The starting design was a 66-residue helical minibinder, modelled with its second and third helices against plant calcium-binding protein 39.

Target sequence: MSFSFFKPSRPKTPQELVKAIKDCLTALDAKIVAEVQALKKALEEVEKNFATMRVMLCGDGEVEPNMDQVSQLTLEICKEDVLALFIHKLPILGWEARKDLVHCWSILLKQKGDSTYCCVQYLENHLELLDFLVVSYDNKEIALNCGNILRECIK

Starting design: MKKRFEEVMKEVEDPPFANKVLHLTDLYEKYARKRLKKGEITQKQFEERMDKWYFIMIHLVKQIMQ

Predicted structure:
């Protein structure tokens, strides 16, 4: 079956081989650029969505947050396991996204719905997230964020 | 480090706050001890994790109480 599928091709001449090597090495540049651009675009989208989340939870200084919207946002964050993503992604987030995350963290932990603090309950059932923060405290780029998050957990 | 943490907690004059810190510390210790029993970490690693937890908690408690 597979043998009739793979027809042998003639050997490459030195000129053809050099051309093939040049072409594939050159293509690496375009692939690397595309991956860097995709990551940059994804991080920009995270920053935009985190800013929206911060405004929904905290207001923008002119408009007070809608408390029904805050409650529903908090519930969805717990339901979709997003708190775990917040913690695990800390090392790759940009500066502004980390700041917005810490600010939102404080508010999320204080939300009480249906007689429970769903974010507090989530953390008590996912203590590996606290362990991640303890270990990440050695990472100088995020140590301040880890400390601020842990501080909100005990306040 | 545990002894230092306990000394700091004795000086906290805010019972609800002290209870939250002690509760979370109890939960974290139980989590770390469960990992030790499962063989996921060594006794030395468990002791290092708890010392690091206490160090961080001492720092944060002092910040909050100021």
């Amino acid at each position: 079956m597979s043998f009739s599928f793979f027809k042998p091709s003639r050997p490459k001449t030195p000129q053809e081989l050099v051309k093939a090597i040049k072409d594939c090495l050159t293509a690496l540049d375009a692939k690397i650029v595309a991956e860097v651009q995709a990551l940059k675009k994804a991080l920009e989208e995270v920053e935009k969505n985190f800013a929206t989340m911060r405004v929904m939870l905290c207001g923008d200084g002119e408009v007070e947050p809608n408390m029904d919207q805050v409650s529903q946002l908090t519930l969805e964050i717990c339901k979709e396991d997003v708190l775990a993503l917040f913690i695990h992604k800390l090392p790759i987030l940009g500066w502004e996204a980390r700041k917005d995350l810490v600010h939102c963290w404080s508010i999320l932990l204080k939300q009480k719905g249906d007689s429970t603090y769903c974010c507090v309950q989530y953390l008590e059932n996912h203590l590996e997230l606290l362990d991640f923060l303890v270990v990440s405290y050695d990472n100088k780029e995020i140590a301040l964020n880890c400390g601020n998050i842990l501080r909100e957990c005990i306040k | 480090m545990k002894k230092r943490f306990e000394e700091v907690m004795k000086e906290v004059e805010d019972p609800p706050f002290a209870n939250k810190v002690l509760h979370l510390t109890d939960l974290y210790e139980k989590y770390a001890r469960k990992r030790l029993k499962k063989g996921e970490i060594t006794q030395k690693q468990f002791e290092e994790r708890m010392d690091k937890w206490y160090f961080i908690m001492i720092h944060l408690v002092k910040q909050i109480m100021q």

Binder residues Phe17, Val21, Leu60 and Ile64 gathered around the target's Ile154, while Tyr28 and Trp53 covered its Leu130 and Val134. The binder's Arg35 and Arg49 formed salt bridges with target Asp131, and Lys52 with target Asp138. All structures and effects described here came from comparing computed models, not from measurement.

## Position 60

When Leu60→Val was introduced, the predicted verdict for binding was impairment. Leucine had rested on the target's Leu150, Arg151 and Ile154, and valine no longer reached Leu150. Its branching near the backbone, which suits helices poorly, may also have mattered.

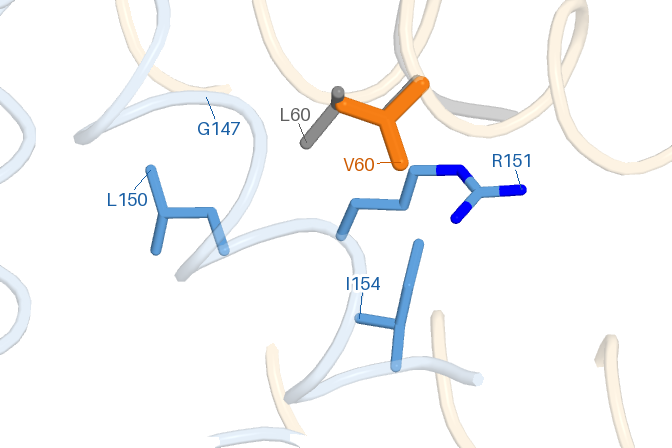
Leu60→Val beside target Leu150, Arg151 and Ile154, with the old side chain gray, the new one orange and target residues blue. The close-ups each come from a single predicted structure, whose polar contacts are dashed; the text counts only contacts that most of the models share.

## Positions 17, 22, 34 and 48

For the Phe17→Leu/Leu22→Tyr/Lys34→Arg/Glu48→Lys variant, the predicted strength of binding grew. Leu17 kept phenylalanine's contact with target Ile154, Arg34 grazed target Leu127, and positions 22 and 48 stayed off the interface. Binder Leu60 gained target Gly147, while Leu24 and Met57 lost some packing. No single mutation could be credited, and all were carried forward as the best design so far.

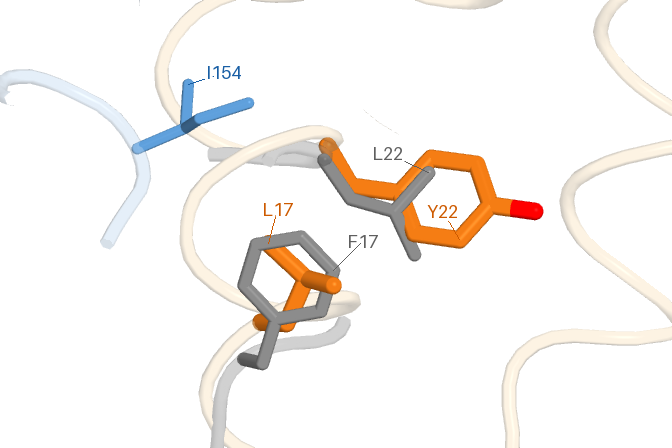
Phe17→Leu and Leu22→Tyr, with target Ile154.

## Positions 35, 52, 55 and 56

In this binder, Arg35→Gln/Lys52→Leu/Phe55→Ser/Ile56→Val impaired predicted binding. The salt bridges from positions 35 and 52 to the target's Asp131 and Asp138 disappeared, and Val56 lost target Val134. Leu52's packing on the target's Val134 and Val135 seemed a poor trade for charge pairing, though the mutations were not separated here.

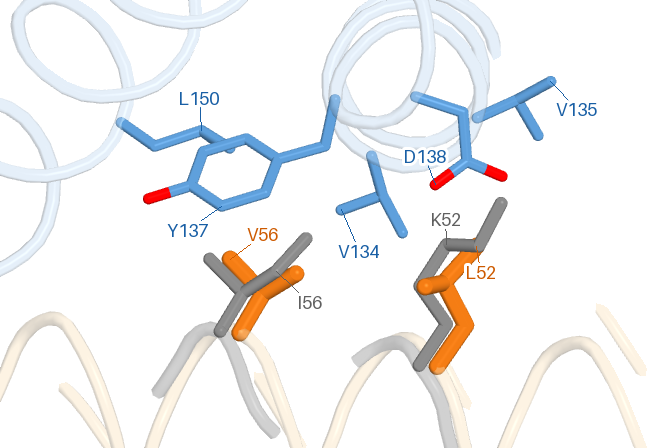
Lys52→Leu and Ile56→Val near target Val134, Val135, Tyr137 and Asp138.

## Position 42

With Thr42→Ser, the computed verdict was essentially no change. Neither side chain at this loop position made steady contact with the target, and threonine was kept.

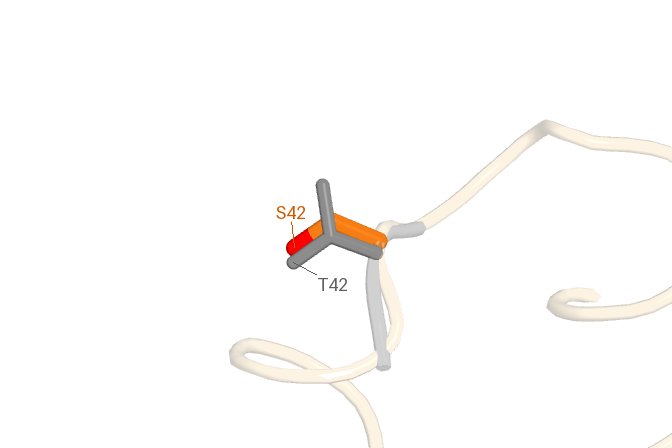
Thr42→Ser, with no target residue near enough to be drawn.

## Position 56

For the Ile56→Val variant, predicted binding persisted at about the same strength. Valine held target Tyr137 but lost Val134, and binder His59 gained a hydrogen bond to Tyr137. This suggested that the earlier loss at positions 35, 52, 55 and 56 was not due to valine alone. Isoleucine stayed.

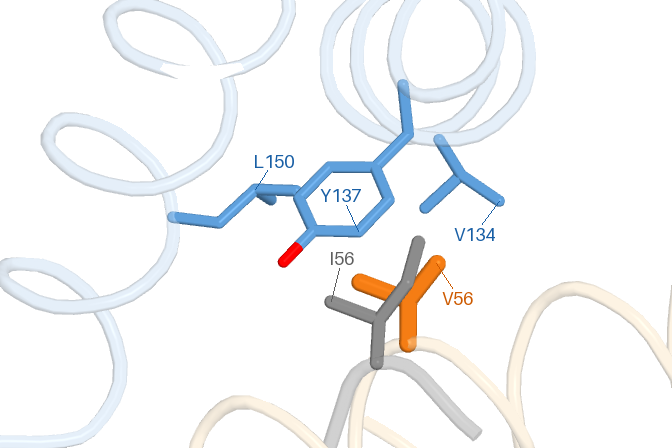
Ile56→Val beside target Val134, Tyr137 and Leu150.

## Position 49

Introduced on its own, Arg49→Asn weakened predicted binding. Arginine had paired with the target's Asp131 and lain against its Val135, whereas the short, neutral asparagine only brushed the surface. Both reach and positive charge probably mattered.

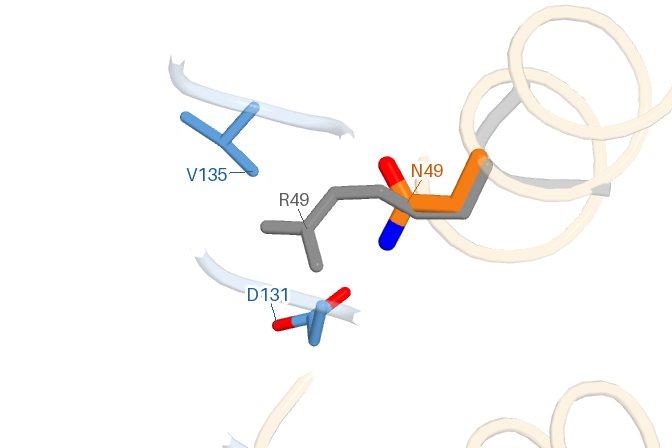
Arg49→Asn with target Asp131 and Val135.

## Position 23

When His23→Gln was introduced, the prediction was impairment. Glutamine retained the hydrogen bond to target Glu124, and binder Leu24 merely shifted from target Cys153 to Leu130. The contacts offered no clear explanation.

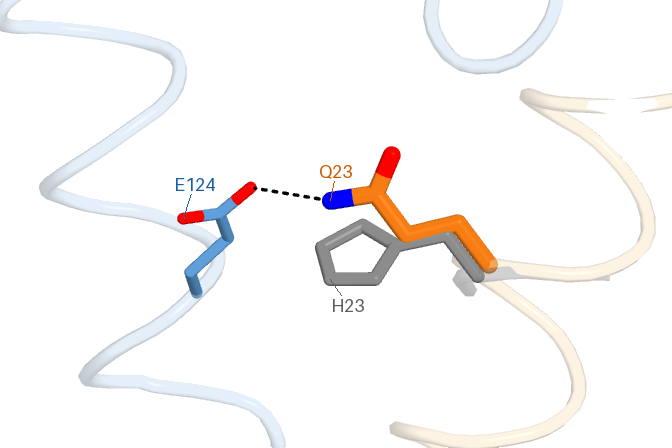
His23→Gln beside target Glu124.

## Positions 20, 23, 24 and 27

For the Lys20→Met/His23→Gln/Leu24→Phe/Leu27→Ala variant, predicted binding strength shrank sharply. Met20 gave up lysine's hydrogen bond to the backbone of target Lys155, and Ala27 lost target Glu124. Phe24 touched more of the target than leucine had, adding Val120, Glu124 and Leu130, but wider contact did not rescue the combination. Gln23, already unfavorable alone, may have contributed.

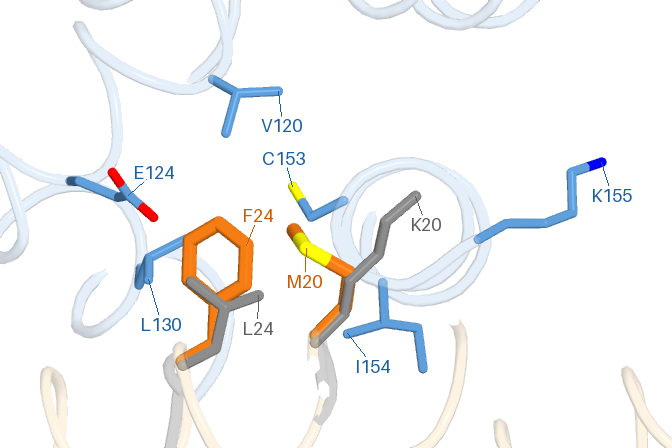
Leu24→Phe and Lys20→Met among target Val120, Glu124, Leu130, Cys153, Ile154 and Lys155.

## Positions 20, 52, 53 and 56

Introduced together, Lys20→Arg/Lys52→Glu/Trp53→Tyr/Ile56→Gln greatly impaired predicted binding. Glu52 put a negative charge beside target Asp138, where a salt bridge had been, and Tyr53 scarcely reached the target's Leu130 and Val134, which tryptophan had covered. Repulsion and poorer packing plausibly outweighed the new hydrogen bonds from Arg20 and Gln56 to the target backbone.

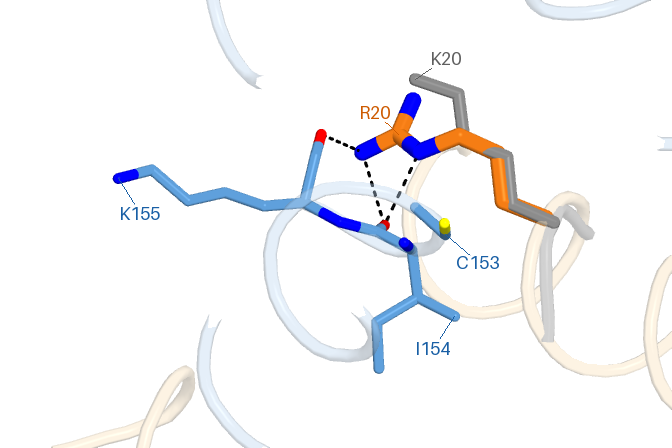
Lys20→Arg near target Cys153, Ile154 and Lys155.

## Position 55

With Phe55→Met, the predicted verdict was little change. Phenylalanine had only skimmed target Tyr137, so methionine's lack of steady contact apparently cost little. Phenylalanine remained.

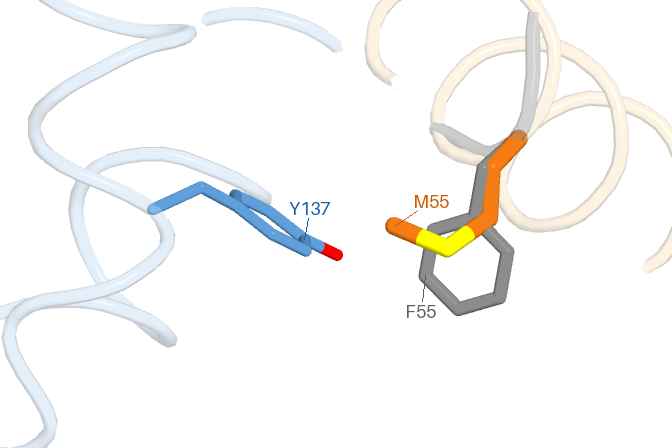
Phe55→Met beside target Tyr137.

## Positions 8, 40, 48 and 63

For the Val8→Leu/Glu40→Asp/Lys48→Glu/Gln63→Glu variant, expected binding strength held roughly level. Glu63 turned a hydrogen bond with target Arg151 into a salt bridge, and the other positions lay away from the target. An exposed charge pair may gain little over a hydrogen bond, since water competes for both partners. None of these mutations was kept.

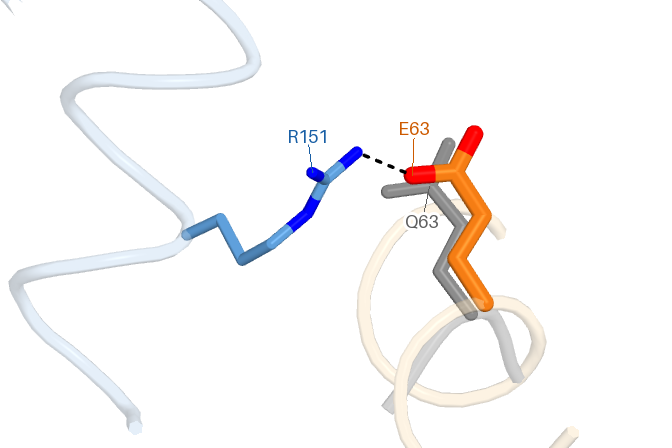
Gln63→Glu with target Arg151.

## Position 60

Placed in the best design so far, Leu60→His severely impaired predicted binding. Histidine hydrogen-bonded to the backbone of target Gly147 but lost leucine's packing on target Leu150 and Ile154. Its rigid polar ring may have been awkward to accommodate so close to the target helix.

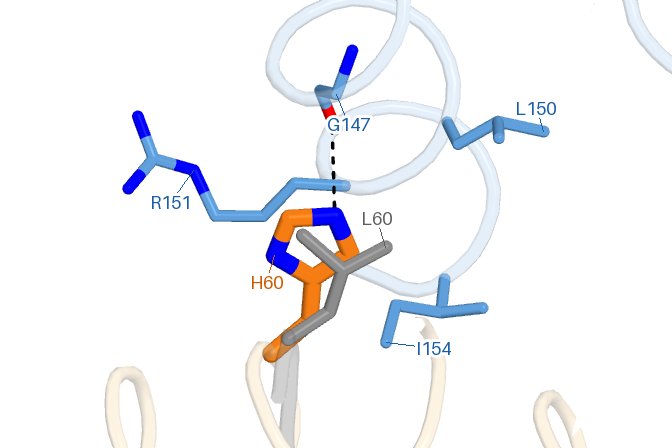
Leu60→His among target Gly147, Leu150, Arg151 and Ile154.

## Position 27

When Leu27→Tyr was introduced, the computed verdict was a large impairment. Tyrosine lay on the target's Glu124 and Leu127 just as leucine had, so its partners did not explain the drop. The bulkier ring may have fitted poorly.

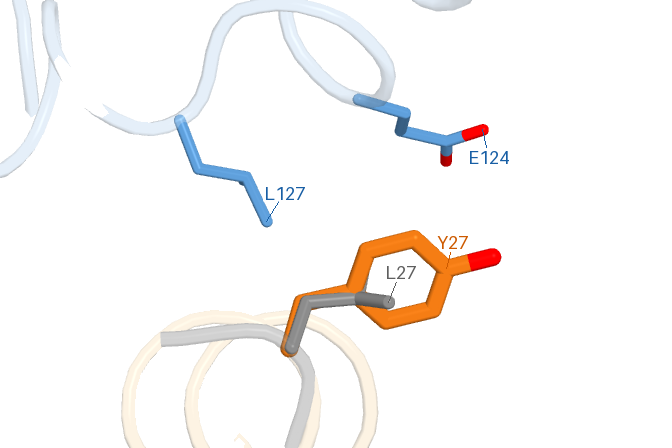
Leu27→Tyr against target Glu124 and Leu127.

## Position 21

For the Val21→Phe variant, predicted binding strength fell steeply. Phenylalanine still touched target Ile154, but the binder's Leu17 and Leu60 lost that residue while Leu24 and Met57 gained it. The larger side chain seemed to disturb a closely fitted cluster.

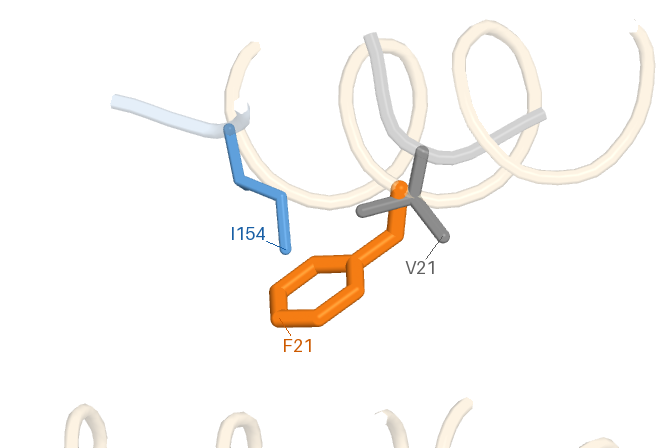
Val21→Phe beside target Ile154.

## Positions 27, 52, 53 and 61

In this binder, Leu27→Lys/Lys52→Asn/Trp53→Leu/Val61→Trp greatly impaired predicted binding. The model could not place the binder reliably, so no new contacts could be read. The mutations replaced side chains that had engaged the target's Leu127, Leu130, Val134 and Asp138, and added bulk near its Ile154; any of these changes might have contributed.

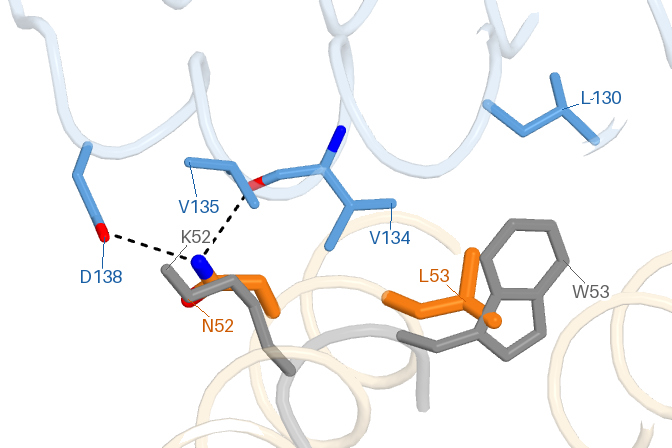
Lys52→Asn and Trp53→Leu, with target Leu130, Val134, Val135 and Asp138.

## Position 60

With Leu60→Ser, the predicted verdict was improvement, and this variant became the best design so far. Of leucine's target partners, serine retained only Arg151. Elsewhere, binder Phe55 settled on target Tyr137, Arg49 added packing on target Asp131, and Leu24 moved from target Cys153 to Leu130. A very small, unbranched residue may have let the helices seat better, as valine and histidine could not, though the direct contacts did not account for the gain.

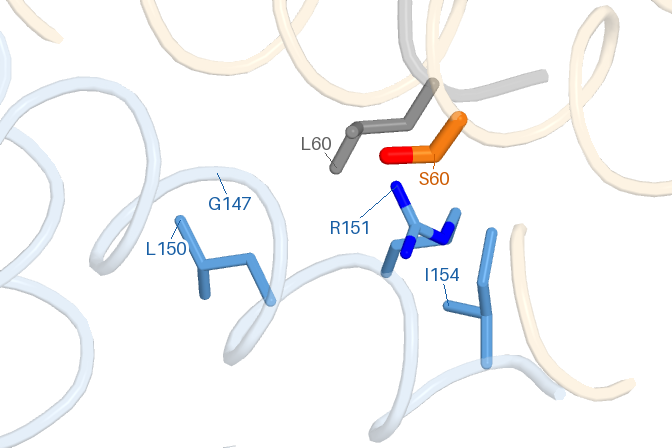
Leu60→Ser near target Gly147, Leu150, Arg151 and Ile154.

## Positions 17, 24, 27 and 31

For the Leu17→Phe/Leu24→Gln/Leu27→Ala/Tyr31→Asp variant, predicted binding strength dropped sharply. Phe17 hardly met target Ile154, Gln24 left target Leu130 for Ile154, and Ala27 lost target Glu124. Asp31 gave up tyrosine's packing on the target's Glu128 and Asp131, and binder Arg35 lost its salt bridge. Stripping nonpolar surface while adding negative charge near an acidic patch was a plausible joint cause.

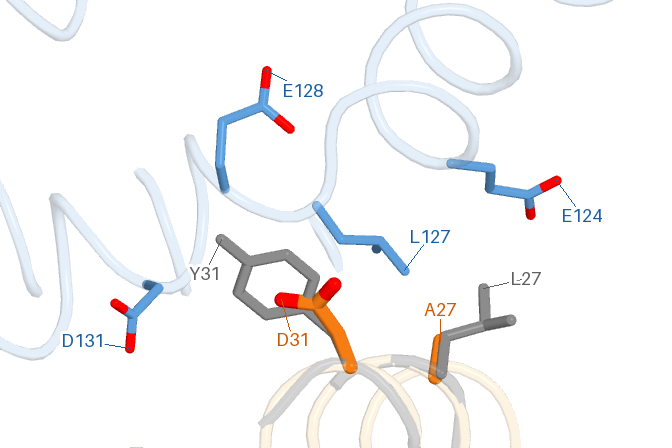
Tyr31→Asp and Leu27→Ala beside target Glu124, Leu127, Glu128 and Asp131.

## Position 64

Introduced into the best design so far, Ile64→Tyr weakened predicted binding. Tyrosine preserved the packing on the target's Arg151, Ile154 and Lys155 and added a hydrogen bond to the Arg151 backbone. These contacts left the loss unexplained, and isoleucine stayed.

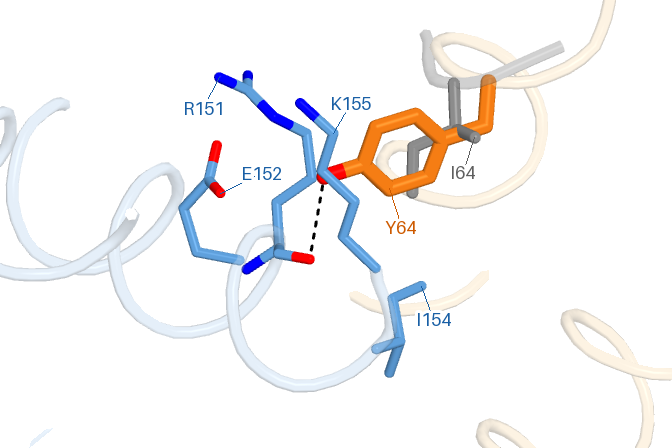
Ile64→Tyr with target Arg151, Glu152, Ile154 and Lys155.

## The final design and what the target wants

The best design overall carried Phe17→Leu/Leu22→Tyr/Lys34→Arg/Glu48→Lys/Leu60→Ser. It had a confidently modelled interface and was predicted to bind better than the starting design.

Final design: MKKRFEEVMKEVEDPPLANKVYHLTDLYEKYARRRLKKGEITQKQFEKRMDKWYFIMIHSVKQIMQ

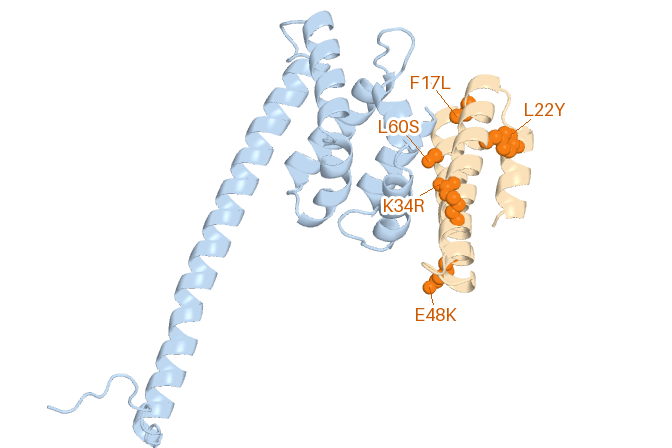
The whole final complex, with the target pale blue, the binder pale orange and side chains that differ from the start as orange spheres.

The predictions favored compact aliphatic side chains at binder positions 21 and 64, against target Ile154, and at 27, against target Leu127. An aromatic ring was worse at each. At position 60, facing target Arg151, they preferred serine to leucine, and leucine to valine or histidine.

Along the target's acidic face, they favored His23 for Glu124 and the long, positive Arg49 for Asp131. Evidence from combined mutations only also supported keeping the binder's Arg35 and Lys52 for target Asp131 and Asp138, Tyr31 over target Leu127, Trp53 over target Leu130 and Val134, and Lys20 by the backbone of target Lys155. Binder Tyr28 spanned target Leu130, Asp131 and Val134 but was never varied. Positions 42, 55 and 56 tolerated conservative changes.

The predictions argued against crowding the aliphatic sites, removing salt bridges, and placing acidic side chains near the target's Asp131 or Asp138. An added contact or hydrogen bond was not in itself a sign of better predicted binding.